# A nanobody against the helix and terminal strand of a nucleotidyl transferase domain

The surface covered by this nanobody was made of a helix near the target's N terminus and a strand and short tail at its C terminus. The target was a polymerase nucleotidyl transferase domain-containing protein from unclassified Betaproteobacteria. All structures and binding effects described here came from computation, and none is an experimental finding.

Target sequence: MATDIVPIIAKMVRRIVRSCSPEKVILFGSHATGRADSDSDVDLLVVMKAVKSKARQEVALRMALRDFAIPKDIVVTTAEEFEWRKNVAGTIERPADRYGQVLYEKG

Starting nanobody: QVQLVESGGGLVQPGGSLRLSCAASRSLDSFYSVGWYRQAPGKERESVASHYFDGSTSYADSVKGRFTISRDNAKNTVYLQMNSLKPEDTAVYYCTTLDLSTLQRSWGQGTQVTVSS

Predicted starting complex, target first:
Amino acid sequence: MATDIVPIIAKMVRRIVRSCSPEKVILFGSHATGRADSDSDVDLLVVMKAVKSKARQEVALRMALRDFAIPKDIVVTTAEEFEWRKNVAGTIERPADRYGQVLYEKG
Amino acid sequence: QVQLVESGGGLVQPGGSLRLSCAASRSLDSFYSVGWYRQAPGKERESVASHYFDGSTSYADSVKGRFTISRDNAKNTVYLQMNSLKPEDTAVYYCTTLDLSTLQRSWGQGTQVTVSS
């Protein structure tokens, strides 16, 4: 890839952590599996302890990251949902758990 | 490709201390994160301590206040100081790194820590 995307991903993850203090941030999708091309989204799953509205939190994170000029997809889940959904076919949490790269994890 | 070599494991009494070392074949500044995971028999591997490229650290709740991650850049070495050890800390401890450029994870061979009376 002509552009080194990893430093950009690292900066995005740092900003997510500062913005919402997640339990975990997981890179999933084509960038996590090494199948990404130049048009591929950076797919990030943000696992939070609790959230009032996932949709509003996702909008807030997309707004916080708007200055990064790369295609991205931000999905929010809760720690409770992640634990059971990672075992359910058809969820985002399952491939994120199996094939994703954990870029941040609160101790 | 990075090589990670752990050392410092062993048998220790409850309440004792050990210091684990992980020597990396590259500069520590080339990693997004360096850290320690552990795996006890019959359990999933779990994160213990991480040191991120921005200087921040994180710890599992079960080890906070007892374990400290540190590094020596001149020696390309990451340490895990483990104090007040408990039988439930018994596990194989793995050094792990994420490459800053590729986000590829590398693992060491593991070192056994056994806490037993």

Numbering is sequential along each chain and follows no antibody scheme. At the start, the binder's CDR1 and CDR3 met around target L103, while CDR2 reached from A10 and R14 on the target helix to Y104 and E105 on the strand. Every substitution was in the binder, and each candidate was compared with the working design, the best one up to that point.

## CDR3 and CDR1 around target L103

The first candidate combined L98Q and L103F in CDR3 and was predicted to bind better. Binder L98 had rested against target L103, whereas the glutamine hydrogen-bonded to the backbone of target V102. Binder L103 had touched target V6 and L103, with a backbone hydrogen bond to Q101. The phenylalanine lost that bond but lay against all three residues, plus I9 and L27, as suits a larger ring on a hydrophobic patch. Binder Y59 lost its backbone bond to target G107. Both substitutions entered the working design, with their separate shares unknown.

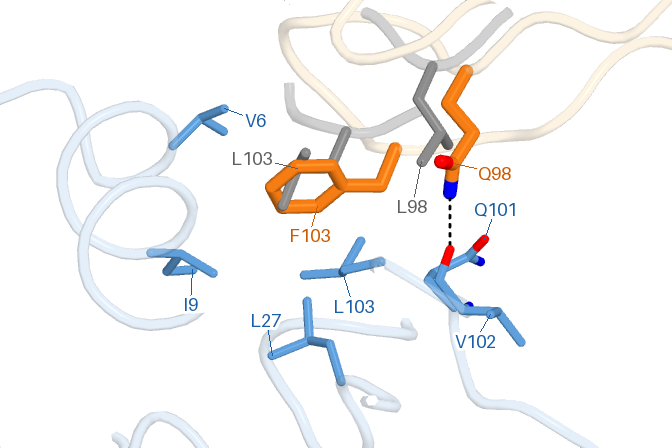
L103F and L98Q near target V6, I9, L27, V102 and L103, with old side chains in gray, new ones in orange and target residues in blue. Only one of the repeated predictions is pictured each time, with dashes for its possible hydrogen bonds; only those that persist from model to model count as bonds in the text.

Y32W in CDR1 with Q104R in CDR3 was predicted to be harmless, but brought no gain and was not kept. Like the tyrosine, W32 touched target A10 and L103 and bonded to the L103 backbone. It also reached V6 and I9, but binder F103 lost I9 and binder D54 no longer rested against target R14. Either residue at binder position 104 only grazed target Q101.

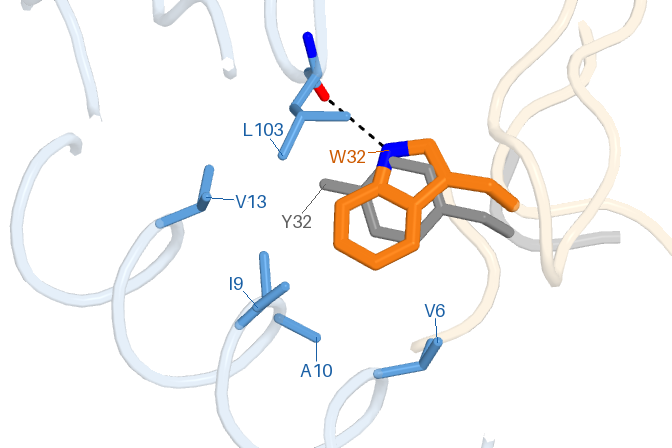
Y32W beside target V6, I9, A10, V13 and L103.

## CDR2 between the strand and the helix

With Y52H alone, predicted affinity was far lower. Binder Y52 had lain against target Y104, and the histidine variant could not be placed on the target reliably. A smaller, more polar ring probably made a poor partner for that aromatic side chain.

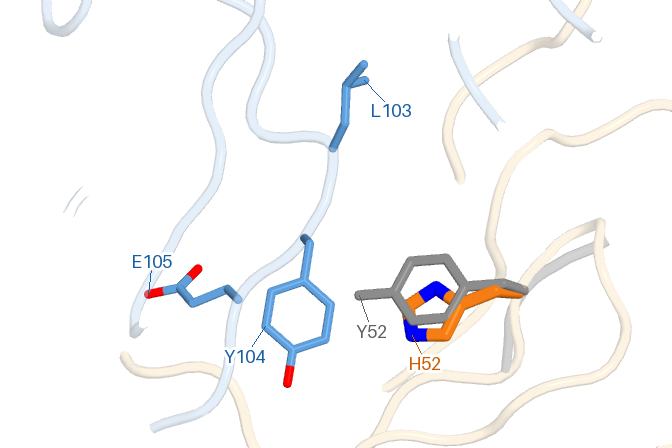
Y52H, overlaid on the earlier design's pose, with target L103, Y104 and E105.

Pairing Y52F with D54S also ranked far lower. It removed both the hydroxyl of the ring beside target Y104 and the carboxylate that had formed a salt bridge with target R14. No dependable complex emerged, and either loss could have been responsible.

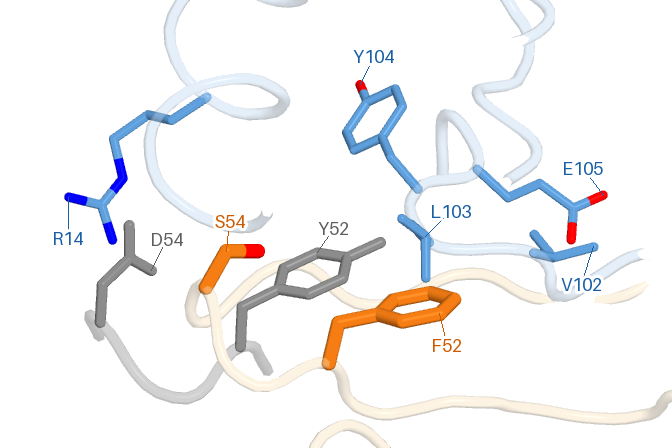
Y52F and D54S near target R14, L103, Y104 and E105.

F53Y was predicted to be helpful and joined the working design. Both rings sat against A10 on the target helix, so the contacts did not explain the gain. A hydroxyl may simply have suited a spot close to the polar target residues K11 and R14.

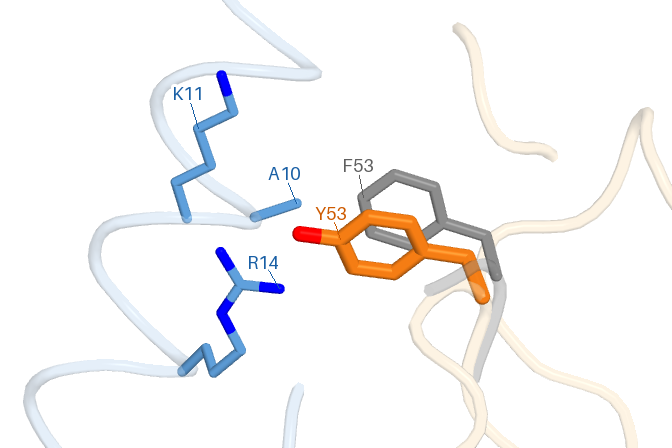
F53Y with target A10, K11 and R14.

The S58D candidate was predicted to bind much worse. The serine had hydrogen-bonded to the backbone of target E105, while the aspartate merely leaned on Y104. A carboxylate cannot donate a hydrogen bond as a hydroxyl can, and its charge may have been unwelcome near a glutamate.

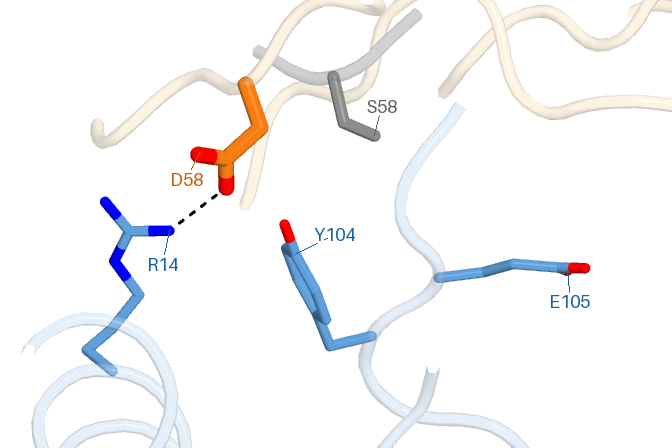
S58D with target R14, Y104 and E105.

Y52F together with Y53F ranked far lower. The rings still met target Y104 and A10, respectively, but the hydrogen bond that Y52 made to the target E105 backbone in the working design was gone, and binder D54 lay less closely against target R14. Since Y53F undid an earlier gain, the drop could not be assigned to position 52 alone.

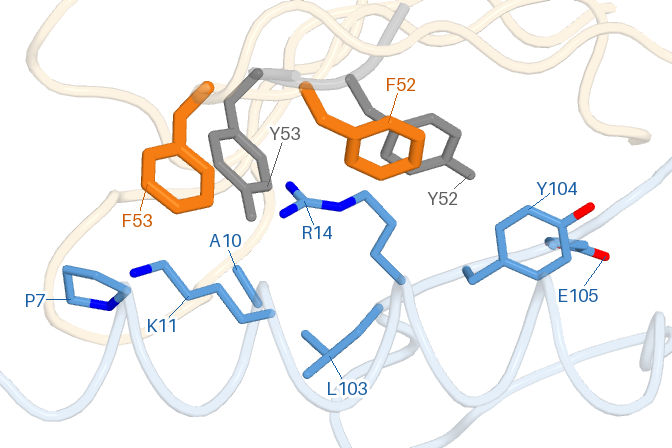
Y52F and Y53F among target A10, K11, R14, Y104 and E105.

## The hydrophobic patch and the CDR2 flank

Predicted affinity was lower for F103I with Q104S. Isoleucine kept target V6, Q101 and L103 but fell short of I9 and L27, and the serine gave up the glutamine's faint touch on target Q101. Binder Y59 regained its backbone bond to target G107, without rescuing the candidate. Thinner coverage of the hydrophobic patch was the likelier cause.

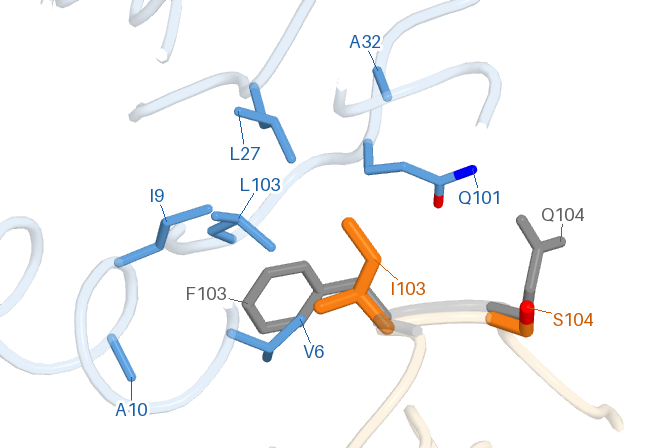
F103I and Q104S near target V6, I9, L27, Q101 and L103.

S58W and S101E, made together, were predicted to be very harmful, and the model found no convincing arrangement for the complex. Binder S58 had bonded to the target E105 backbone, while binder S101 only brushed target V6. An indole may have been too bulky so near the strand, though the new charge could also have contributed.

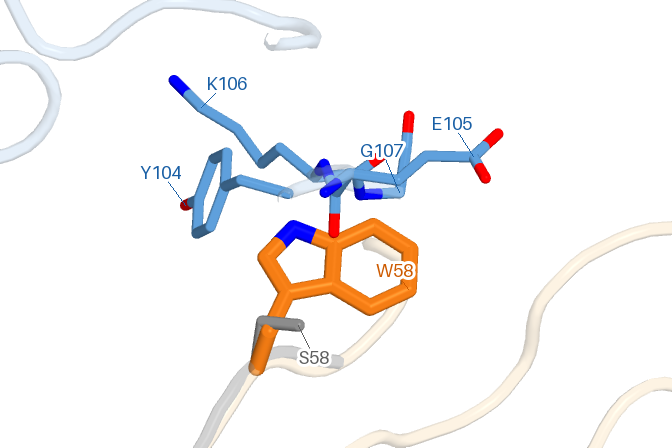
S58W, overlaid on the earlier design's pose, with target Y104, E105, K106 and G107.

The candidate carrying Y52V and F103E ranked far lower, again without a trustworthy binding position. Valine had neither the ring that met target Y104 nor a group that could bond to E105. Glutamate put a charge where phenylalanine had covered target V6, I9, L27 and L103. Either change might have been enough.

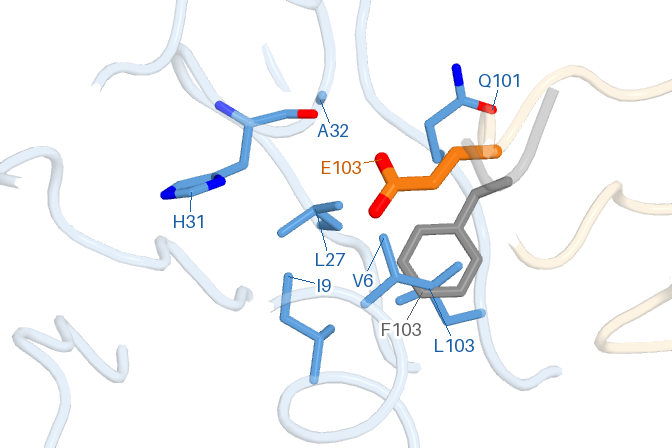
F103E, overlaid on the earlier design's pose, with target V6, I9, L27, Q101 and L103.

Y32W combined with Y53F was predicted to bind worse. W32 kept the tyrosine's contacts and added target V6 and I9, but binder F103 lost those same two residues. Binder L100 picked up V6, and binder D54 eased away from target R14. Position 53 still touched target A10. Its reversion to phenylalanine was the more plausible liability, given the earlier gain from F53Y.

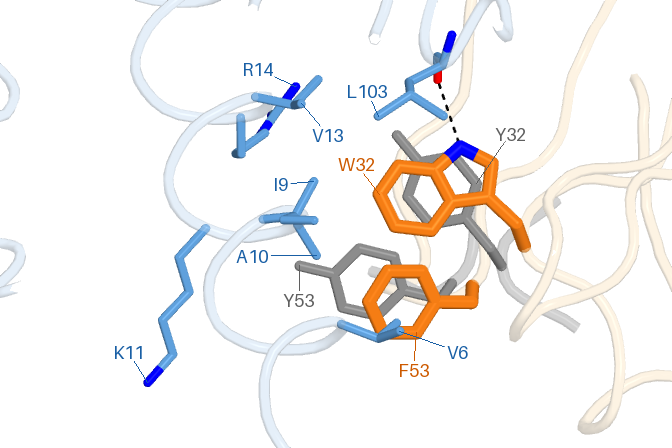
Y32W and Y53F with target V6, I9, A10, R14 and L103.

For Y52R with Y53F, predicted affinity was far lower, and the placement was too uncertain to read new contacts. Arginine can donate hydrogen bonds, but its flexible, charged chain was probably a poor stand-in for a ring held against target Y104 and bonded to E105. The hydroxyl near target A10 had been removed as well.

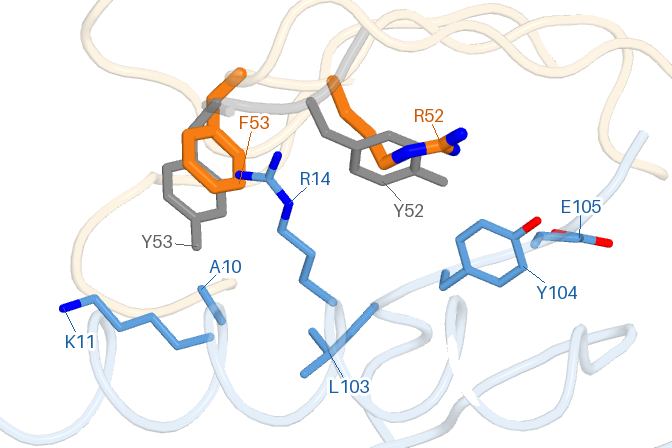
Y52R and Y53F near target A10, K11, R14, Y104 and E105.

## CDR1 between target A10 and L103

On its own, Y32R was predicted to be very harmful, leaving no well-defined complex. The tyrosine had lain against target A10 and L103 and bonded to the L103 backbone. Putting a charge into this largely nonpolar setting was presumably costly.

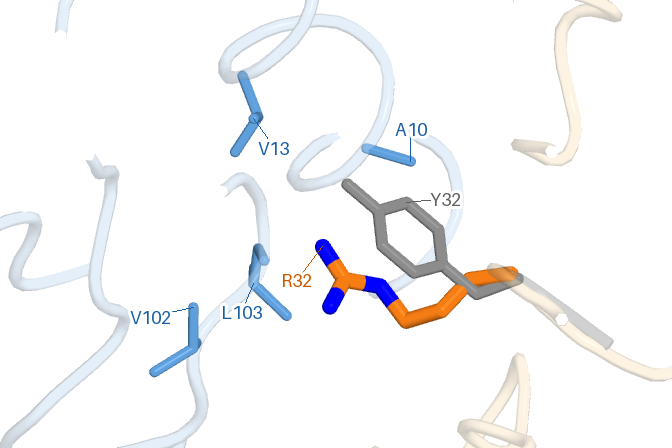
Y32R, overlaid on the earlier design's pose, with target A10, V13, V102 and L103.

Y32W alone ranked about level with the working design and was not adopted. Tryptophan preserved the tyrosine's contacts and backbone bond and extended to target V6 and I9. Meanwhile binder F103 lost V6 and binder L100 gained it, so the larger ring seemed mostly to redistribute contact. This result also pointed to Y53F as the cause when the two together had ranked lower.

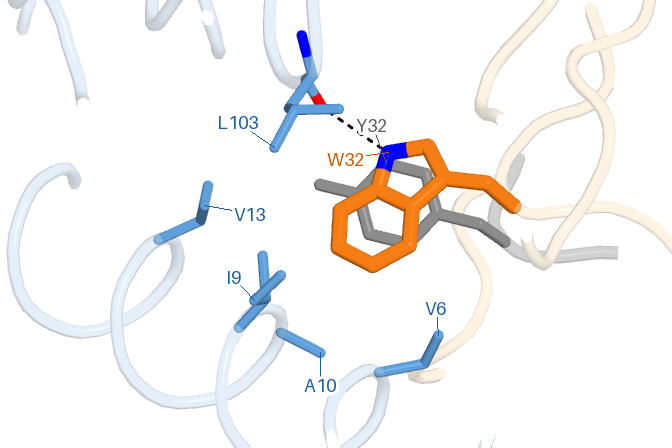
Y32W on its own, with target V6, I9, A10, V13 and L103.

## CDR2 near target Y104 and R14, and the CDR3 tip

Y52F with Q104R was predicted to bind worse. The phenylalanine had no bond to the target E105 backbone and only skimmed target R14, L103 and Y104. Binder position 104 stayed at the margin of target Q101, and binder L100 gained target V6. Q104R had already appeared in a neutral candidate, so suspicion fell on the missing hydroxyl, which may have held the ring in place.

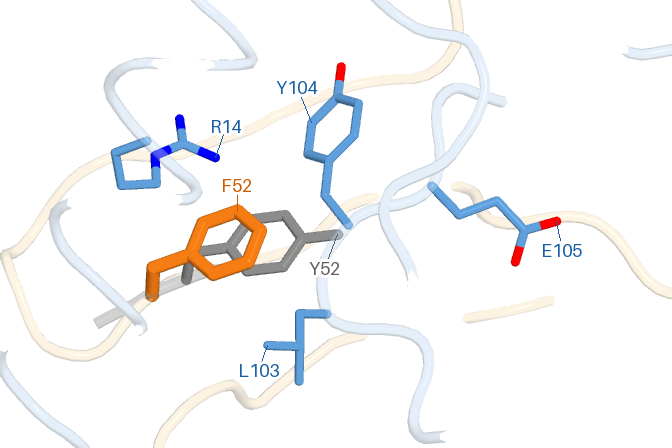
Y52F with target R14, L103, Y104 and E105.

The combination of Y52W and D54Y ranked lower. W52 spread across target L103, Y104 and E105 but lacked the backbone hydrogen bond. Y54 lay along target A10, V13 and R14, at the price of the salt bridge, and binder S47 gained contact with target G107. The added surface apparently did not repay the loss of specific polar interactions.

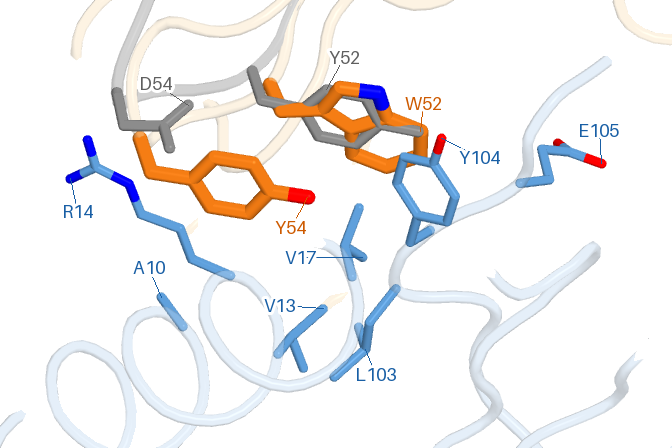
D54Y and Y52W with target A10, V13, R14, L103, Y104 and E105.

Y52L by itself gave a much lower predicted affinity and no credible docked structure. Leucine offered neither a flat face for target Y104 nor a hydroxyl for the E105 backbone, suggesting that hydrophobicity alone was insufficient here.

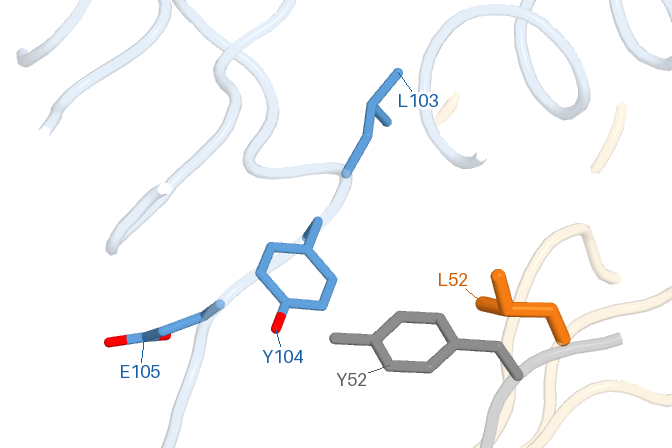
Y52L beside target L103, Y104 and E105.

V34M in CDR1 with S56Y in CDR2 was predicted to bind far better, and both passed into the working design. Neither original residue had made lasting contact with the target, and M34 made none either. Y56, however, lay against R14 and V17 on the target helix, where a ring could cover the arginine's long side chain and the valine. Binder D54 lost its close packing with R14 but kept the salt bridge. Binder S47 and S50 gained hydrogen bonds to the target G107 backbone, with S47 also resting against that residue. Y56 offered the more direct explanation, but M34 may have helped from within the nanobody, and neither was tried alone.

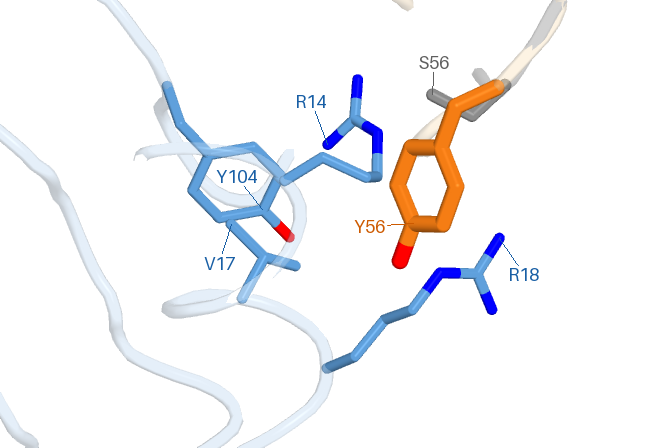
S56Y with target R14, V17, R18 and Y104.

S101G in CDR3 left predicted affinity essentially unchanged and was not carried forward. Serine and glycine both made only glancing contact with target V6, so the side chain seemed to matter little.

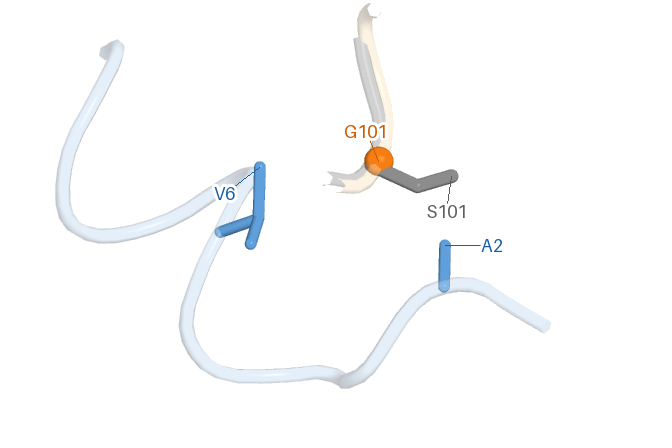
S101G near target A2 and V6.

## The whole interface

The best design overall carried V34M, F53Y, S56Y, L98Q and L103F. It was predicted to bind far better than the starting nanobody, and its interface was modelled with confidence.

Final nanobody: QVQLVESGGGLVQPGGSLRLSCAASRSLDSFYSMGWYRQAPGKERESVASHYYDGYTSYADSVKGRFTISRDNAKNTVYLQMNSLKPEDTAVYYCTTQDLSTFQRSWGQGTQVTVSS

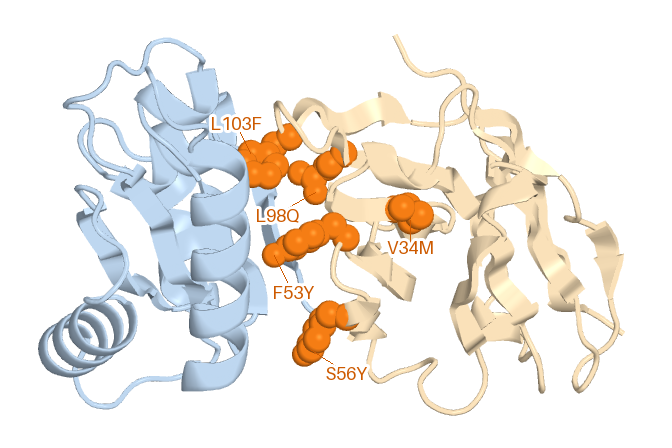
The final complex, with the target in pale blue, the binder in pale orange and the side chains that differ from the start as orange spheres.

The predictions favored aromatic side chains over the target's nonpolar surface. These were binder F103 on target V6, I9, L27 and L103, tyrosine or tryptophan at binder position 32 between target A10 and L103, and tyrosine in preference to phenylalanine at binder position 53. Along the helix, the best design added Y56 over target R14 and V17 while D54 kept its salt bridge.

On the strand and tail, the predictions favored well-placed hydrogen-bonding groups. Binder Y52 supplied both a ring for target Y104 and a bond to the E105 backbone, and every candidate that replaced it ranked lower. Binder Q98 bonded to the target V102 backbone, Y37 to target E105, and the small serines S47, S50 and S58 to the target G107 backbone.

The changes to avoid, by these predictions, were replacing Y52, or putting arginine at position 32 or aspartate at 58. Evidence from paired substitutions also argued against bulk at 58, a smaller or charged residue at 103, and loss of the acid at 54. Binder positions 101 and 104 lay at the rim and appeared to offer little to gain.